Student: The target is a bacterial hemerythrin-like domain-containing protein: MKDLKWKDEYLVGIPAIDFQHRRIFDCIISIFGGPTDDDKLRAEAGIIKLLGLLQQHFALEESMMLALSYPELEEHIEEHRQFNADVHDLAQKSLRTKSGVSREAIRITHKWLTEHIMTRDRDYAAFFANPAHQSGNLKRGAK

The starting nanobody, numbered sequentially along its chain, is: QVQLQESGGGLVQPGGSLRLSCAASGTIVSNRVQGWYRQAPGKERELVASIVNPEFALYAESVEGRFTISRDNVKNTLYLQMNSLKPEDTAMYYCRDLNTESWGQGTQVTVSS

Here is the predicted structure of the unmutated complex.
């Protein structure tokens, strides 16, 4: 049973961010698999792709928070940095074990992401949605 | 979609160096996740190194400190610098684009004792 699947309650209301969140969860599920997949090569590729998706995603979030002068930007960046380091360490360790990526490590990764999205990401999404925090940004696109 | 072509393999003595290249053509993406794999006779293909960006390169323990993966985004070329080569590094080396799951055809590296 896939208790790690995407849920609509993870939406924060910013389409580009929600799209990237969905891709990250889809990547996590692919590592774990509905039927168990013990292919070490496939699981290794999955965690490496996850690293790429996370870096792209965190860069987008941080640039948005910077552009809007989000008050807790530096704290948010530090959480991203620490999580990137943790996933990188997980990937390194998977290269050294016969079984590769552990199911428990992936569940911990999923739990962190879910909690981060539903707390920290919702906080900046609410900040971004408030017109008082944007320079008249109702329909003017950013470049 | 993406086509990959390896080059730079060859015969080298133990302790020697080689630099592998993997030219990529086709679809260009900003978050390319790429890697080098190898397969020795009678063994399974294994990851040697992968790169997301310079800060997040990964290496197999067996190549620690000896191999360096890098990428030139202008030339769309992935590199593997292999130093201090050992006989156990003998294998067919493949580059892979993990985003498209594309493989190159491989280049042979032979370290002769």
């Amino acid at each position: 049973m896939k208790d790690l699947k995407w849920k609509d309650e993870y939406l924060v209301g910013i389409p580009a961010i929600d799209f990237q969140h969905r891709r990250i969860f889809d990547c996590i599920i692919s590592i774990f698999g509905g039927p168990t997949d013990d292919d070490k090569l496939r699981a290794e590729a999955g965690i490496i792709k996850l690293l790429g998706l996370l870096q792209q995603h965190f860069a987008l979030e941080e640039s948005m928070m910077l552009a809007l002068s989000y008050p807790e930007l530096e704290e948010h960046i530090e959480e991203h940095r620490q999580f990137n380091a943790d996933v990188h360490d997980l990937a390194q360790k998977s290269l050294r074990t016969k079984s590769g990526v552990s199911r428990e490590a992936i569940r911990i990764t999923h739990k962190w992401l879910t909690e981060h999205i539903m707390t920290r990401d919702r906080d900046y999404a609410a900040f971004f949605a408030n017109p008082a925090h944007q320079s008249g940004n109702l329909k003017r696109g950013a470049k | 979609q993406v086509q990959l072509q390896e080059s730079g393999g060859g015969l080298v003595q133990p302790g020697g160096s080689l630099r592998l290249s993997c030219a990529a053509s086709g679809t260009i993406v900003s978050n390319r996740v790429q890697g080098w794999y190898r397969q020795a006779p009678g063994k399974e293909r294994e990851l040697v190194a992968s790169i997301v960006n310079p800060e997040f390169a990964l290496y197999a323990e067996s190549v620690e400190g000896r191999f360096t993966i890098s990428r030139d985004n202008v030339k769309n070329t992935l590199y593997l610098q292999m130093n201090s080569l050992k006989p156990e590094d003998t294998a067919m080396y493949y580059c892979r684009d993990l985003n498209t799951e594309s493989w190159g055809q491989g280049t042979q590296v032979t370290v002769s004792s």

Where do they meet?

Tutor: On a mostly helical surface of the target, where hydrophobic Ile48 and Leu95 lie among polar residues such as Lys49, Gln55, His88 and Gln92. The binder's CDR2 runs past Gln55, His88 and Gln92, while its Val33, Ser50, Leu58 and Leu98 gather around Ile48. All structures and outcomes here come from computation, with nothing measured experimentally. Each variant is compared with the parent, the best design so far.

Student: What happens with N53L, F56P and R96Y?

Tutor: The modelled interface deteriorates. The binder's Asn53 hydrogen-bonds to target Gln55, which a leucine side chain cannot do. Pro56 makes a backbone hydrogen bond to target His88 but gives up phenylalanine's packing against Gln55 and Asn84. The binder's new Tyr96 finds no lasting partner.

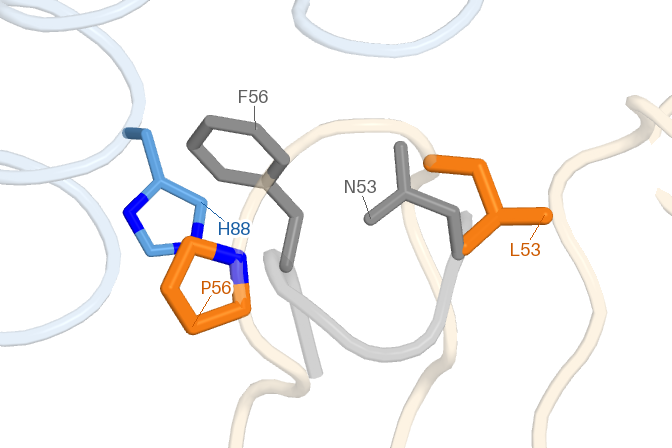
F56P and N53L near target His88, with the old binder overlaid on the new pose, old side chains gray, new ones orange and target residues blue. Only one of the repeated predictions is pictured each time, with dashes for its possible hydrogen bonds; the text counts only contacts that most of the models share.

Student: And V33W, A57T and Y59N?

Tutor: The modelled interface deteriorates sharply, and the binder cannot be placed reliably. Its Val33 rests against target Ile48, where tryptophan may be too bulky. However, the other substitutions alter residues whose backbones hydrogen-bond to target His88 and Gln92, so the cause stays open.

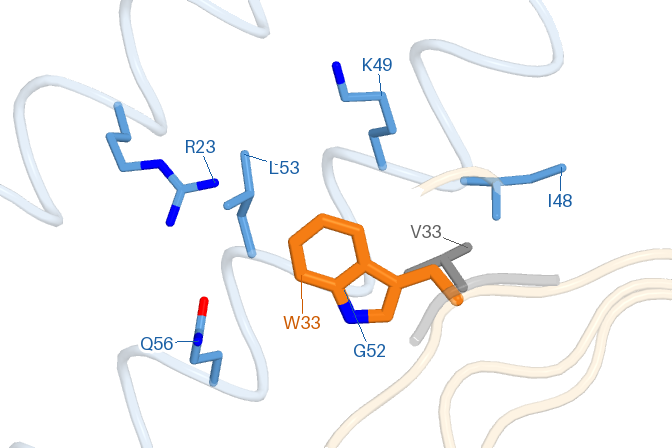
V33W with target Ile48, Lys49 and Gly52.

Student: What about R32V, F56W and Y59F?

Tutor: These improve the modelled interface, and the variant becomes the parent. The binder's Trp56 keeps phenylalanine's contacts with target Gln55, Asn84 and His88 and also reaches Ala85, so the larger ring may help. Phe59 retains the backbone hydrogen bond to target Gln92, which needs no hydroxyl. Neither arginine nor valine at binder position 32 makes steady contact.

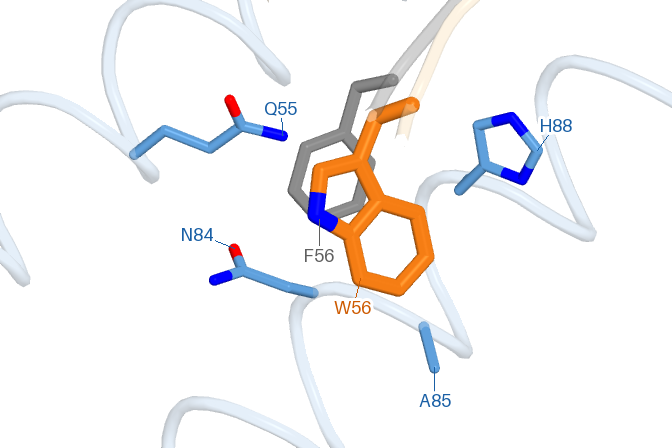
F56W with target Gln55, Asn84, Ala85 and His88.

Student: How do S50R and N53F fare?

Tutor: There is a large deterioration, with no trustworthy pose for the modelled complex. The binder's small Ser50 sits against target Ile48, plausibly a poor place for a long, charged arginine. N53F also removes the asparagine that bonds to target Gln55, and this variant cannot separate the effects.

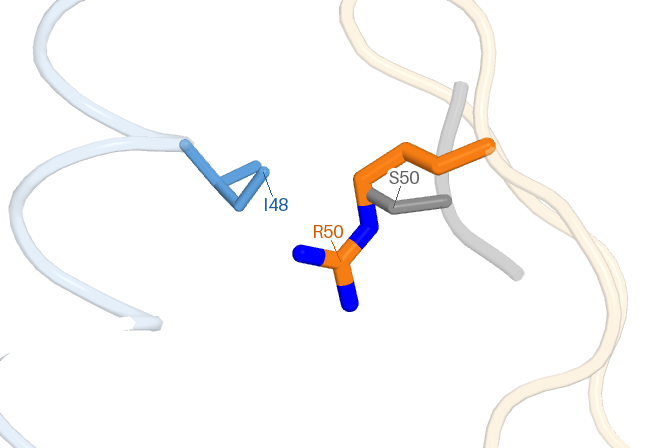
S50R beside target Ile48.

Student: Suppose we take N31T, W56L and R96G.

Tutor: The modelled interface deteriorates greatly. The binder's Asn31 hydrogen-bonds to the backbone of target Gly52 and lies against Gln56, whereas threonine only grazes the surface. Leu56 keeps just target His88 from tryptophan's broad footprint. A new salt bridge from binder Glu101 to target Arg42 evidently doesn't compensate.

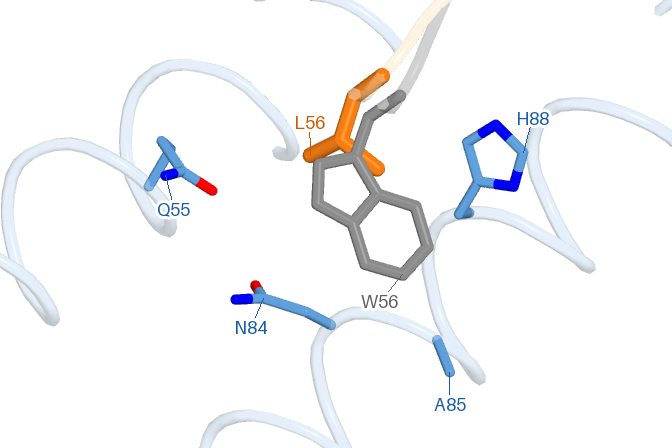
W56L with target Gln55, Asn84, Ala85 and His88.

Student: And N53H, F59Y and R96G?

Tutor: Again the modelled interface deteriorates severely, though the contacts explain little. The binder's His53 and Tyr59 preserve the hydrogen bonds to target Gln55 and Gln92. Its Arg96 only brushes target Ala45, but replacing it with flexible glycine might unsettle the base of CDR3.

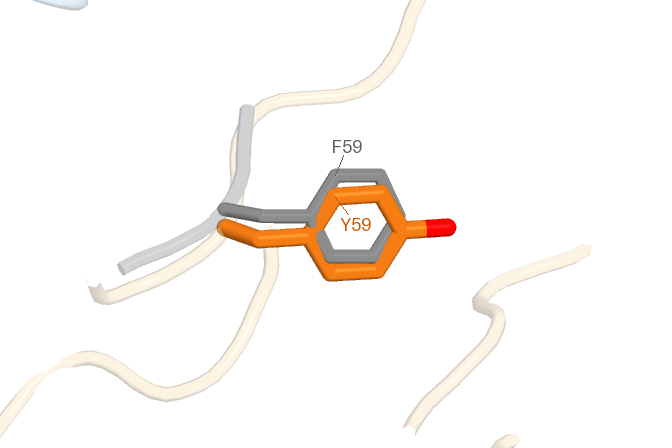
F59Y, with no target residue close enough to be drawn.

Student: What do V33Q, L58Y and N99A do?

Tutor: They make the modelled interface deteriorate. The binder's Leu58 nestles among target Ile48, His88, Ala91 and Gln92, but tyrosine lies against Leu95 and Arg96 instead, perhaps because its ring doesn't fit. The pose shifts. Binder Gln33 gains a hydrogen bond to the backbone of target Lys49, while Ala57 loses its bond to His88 and Ala99 has no stable contact.

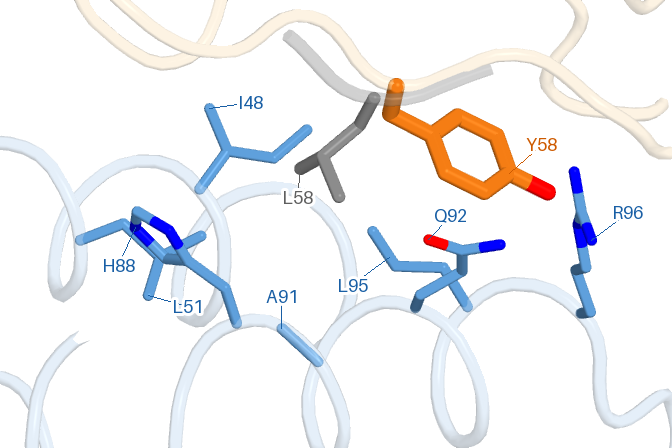
L58Y with target Ile48, His88, Ala91, Gln92, Leu95 and Arg96.

Student: How about W56I, A57I and F59Y?

Tutor: The modelled interface is essentially unchanged, so the parent stays. The binder's Ile56 touches target Leu51 and His88, while the backbone hydrogen bonds from binder positions 57 and 59 fade to glancing contacts. Hydrophobic packing on Leu51 might offset those losses.

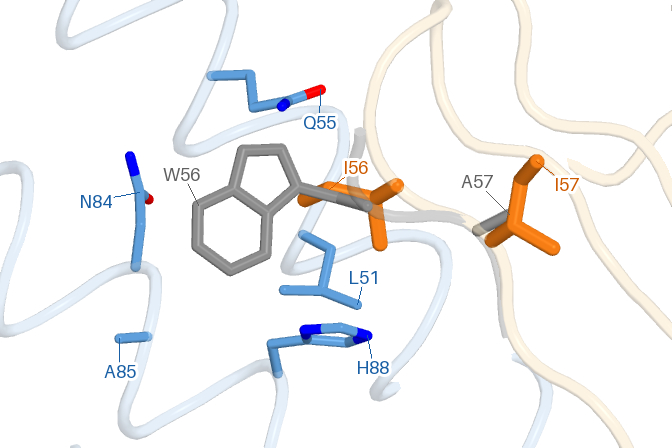
W56I and A57I with target Leu51, Gln55 and His88.

Student: And W56S, L58H and L98Y?

Tutor: Here the modelled interface deteriorates. The binder's small Ser56 scarcely reaches target Gln55 and His88. Its more polar His58 picks up target Leu95 but leaves Ile48 and Ala91, while its Tyr98 keeps leucine's partners. Reduced hydrophobic packing in CDR2 is a reasonable explanation.

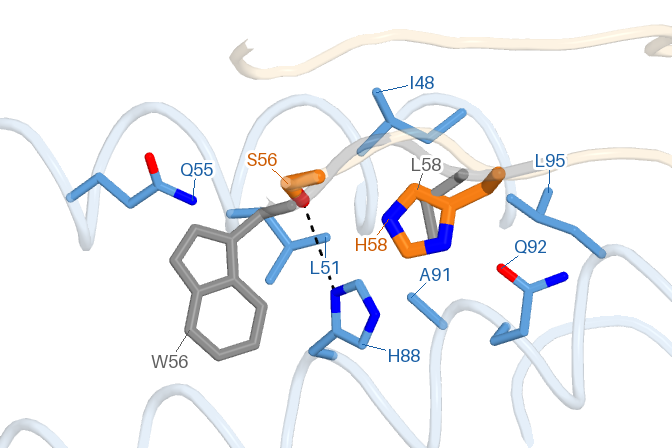
L58H and W56S with target Ile48, Gln55, His88, Gln92 and Leu95.

Student: What comes of N31T with R96Y?

Tutor: A large deterioration of the modelled interface, leaving the binder's placement uncertain. Threonine may be unable to reproduce the bond from binder Asn31 to the backbone of target Gly52. Yet every variant replacing the binder's Arg96 has also deteriorated, so either substitution could be responsible.

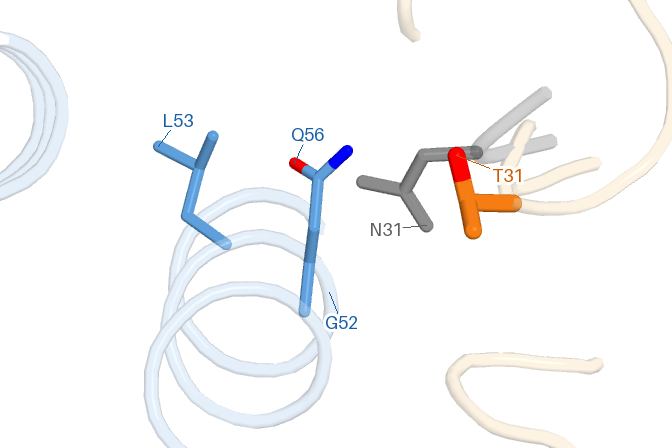
N31T with target Gly52, Leu53 and Gln56, the variant overlaid on the earlier design's pose.

Student: What about Q34M, W56L and F59Y?

Tutor: The modelled interface deteriorates. Binder position 34 has no steady contact before or after, and Tyr59 keeps the backbone bond to target Gln92. The binder's Leu56 again holds only target His88, while its Asn31 and Val33 lose packing on Gln56 and Ile48. Leucine seems a poor replacement for the ring.

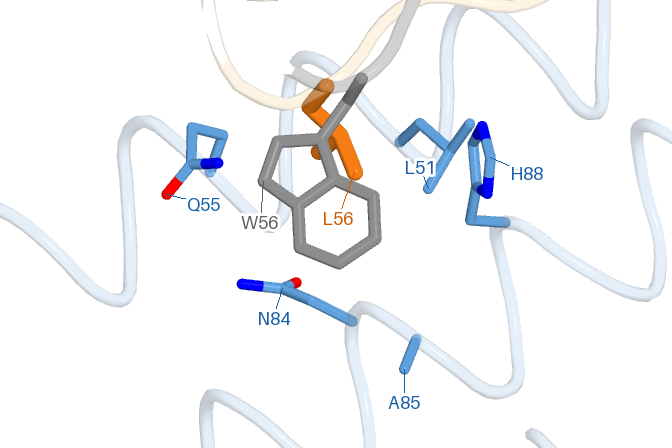
W56L with target Leu51, Gln55, Asn84, Ala85 and His88.

Student: And S50M, V52T and A57L?

Tutor: With these the modelled interface deteriorates drastically, and no dependable pose emerges. Threonine puts a hydroxyl where binder Val52 meets target Leu51 and Gly52. Methionine, like arginine earlier, adds bulk at binder position 50 beside target Ile48, which suggests crowding, though neither substitution appears alone.

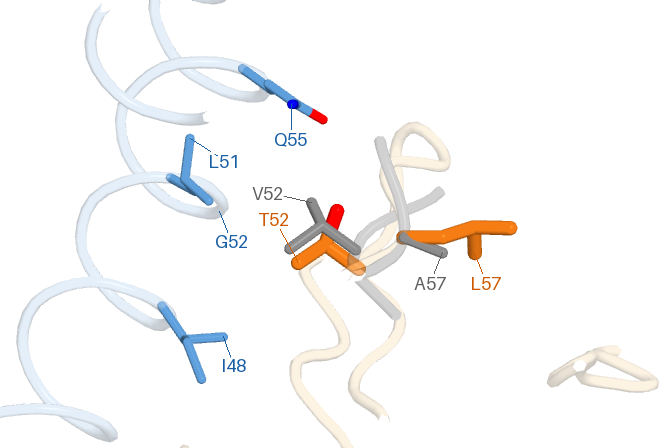
V52T and A57L with target Ile48, Leu51, Gly52 and Gln55, the variant overlaid on the earlier design's pose.

Student: How do N31Y, F59L and L98V turn out?

Tutor: The modelled interface suffers a large deterioration. The binder's Tyr31 lies against target Gly52 and Gln56 but lacks asparagine's hydrogen bond. Its shorter Val98 still meets target Ala45 and Lys49 but misses Ile48. Both losses could matter, while its Leu59 keeps the backbone bond to Gln92.

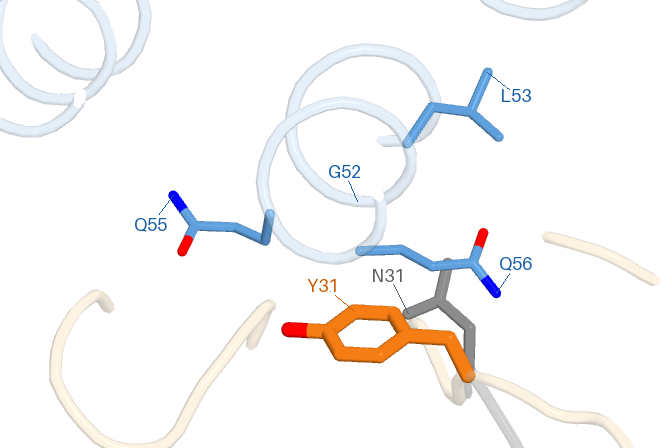
N31Y with target Gly52, Leu53, Gln55 and Gln56.

Student: And N53F with F59Y?

Tutor: The modelled interface improves, and both substitutions carry forward into a new parent. The binder's Phe53 hydrogen-bonds to target Gln55 through its backbone, so a polar side chain appears unnecessary there. Tyr59 restores the starting residue and keeps the bond to target Gln92. The contacts don't clearly explain the gain, but it points to S50R as the likelier problem in the earlier pairing with N53F.

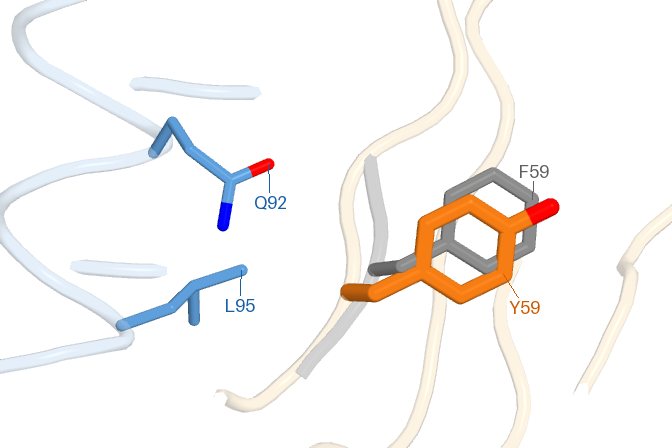
F59Y with target Gln92 and Leu95.

Student: What happens with N31F, F53L and E55M?

Tutor: They cause the modelled interface to deteriorate. The binder's Phe31 extends its packing from target Gln56 to Gly52 and Leu53, but the binder's Leu53 loses the bond to target Gln55. Binder position 55 only skims that glutamine either way. Farther off, binder Leu98 and Glu101 lose their packing and salt bridge with target Lys49, which may outweigh the gain.

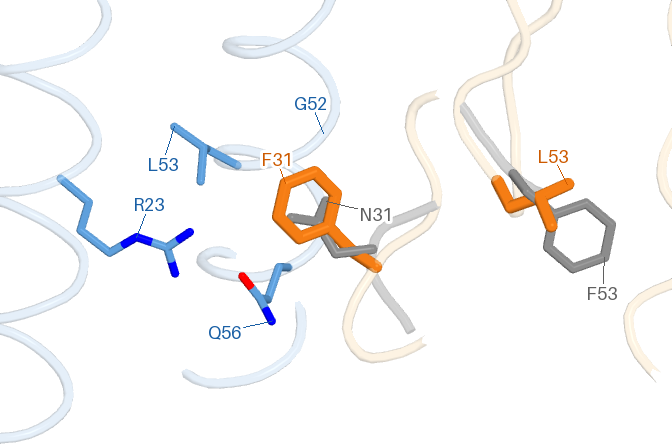
N31F and F53L with target Arg23, Gly52, Leu53 and Gln56.

Student: And V33A, W56I and N99D?

Tutor: The modelled interface improves, and all of them are kept. The binder's Asn99 hardly reaches target Lys49, but negatively charged Asp99 forms salt bridges with Arg23 and Lys49, plus a backbone hydrogen bond to Lys49. Binder Ala33 still touches target Ile48, and its smaller size may be what lets Val32 settle against Lys49, Gly52 and Leu53. Binder Ile56 trades tryptophan's broad footprint for target Gln55, and Phe53 loses its backbone bond. Charge pairing is a plausible source of the gain, though no variant isolates it.

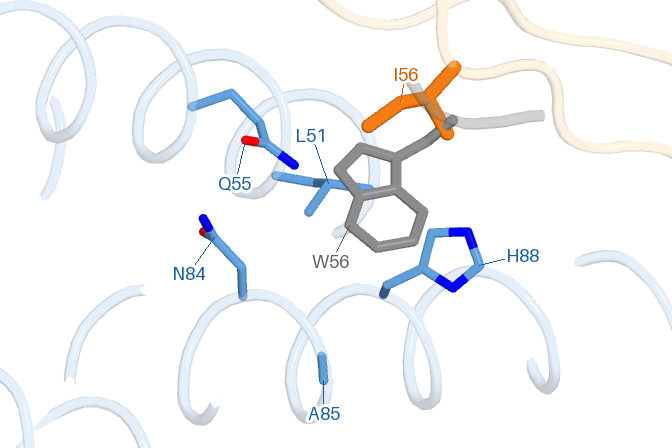
W56I with target Leu51, Gln55, Asn84, Ala85 and His88.

Student: Which design is best overall?

Tutor: That last variant, whose modelled interface is confidently placed and greatly improved over the start. It carries R32V, V33A, N53F, F56I and N99D: QVQLQESGGGLVQPGGSLRLSCAASGTIVSNVAQGWYRQAPGKERELVASIVFPEIALYAESVEGRFTISRDNVKNTLYLQMNSLKPEDTAMYYCRDLDTESWGQGTQVTVSS

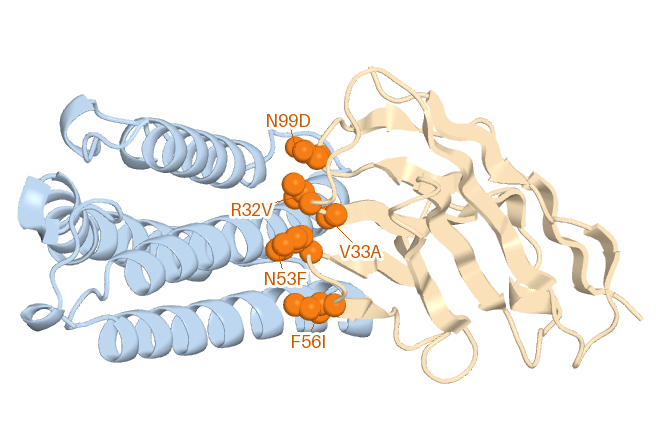
The whole final complex, with the target pale blue, the binder pale orange and side chains that differ from the start as orange spheres.

Student: So what does this target want from a binder?

Tutor: The predictions favor close packing around target Ile48, from small residues at binder positions 33 and 50 and leucines at 58 and 98. They favor hydrophobic side chains along the adjoining helix surface: binder Val32 against target Gly52 and Leu53, Val52 against Leu51, and Phe53 against Gln55 and Gln56. Binder position 56 accommodates tryptophan or isoleucine, depending on its neighbors. Acidic residues suit the basic edges, with binder Asp99 facing target Arg23 and Lys49, and Glu64 facing target Arg96.

The predictions argue against bulk at binder positions 33 and 50, rings at 58, leucine at 53, and leucine, serine or proline at 56. They also favor leaving the binder's Asn31 and Arg96 in place. Since substitutions always come in groups, each preference remains an inference.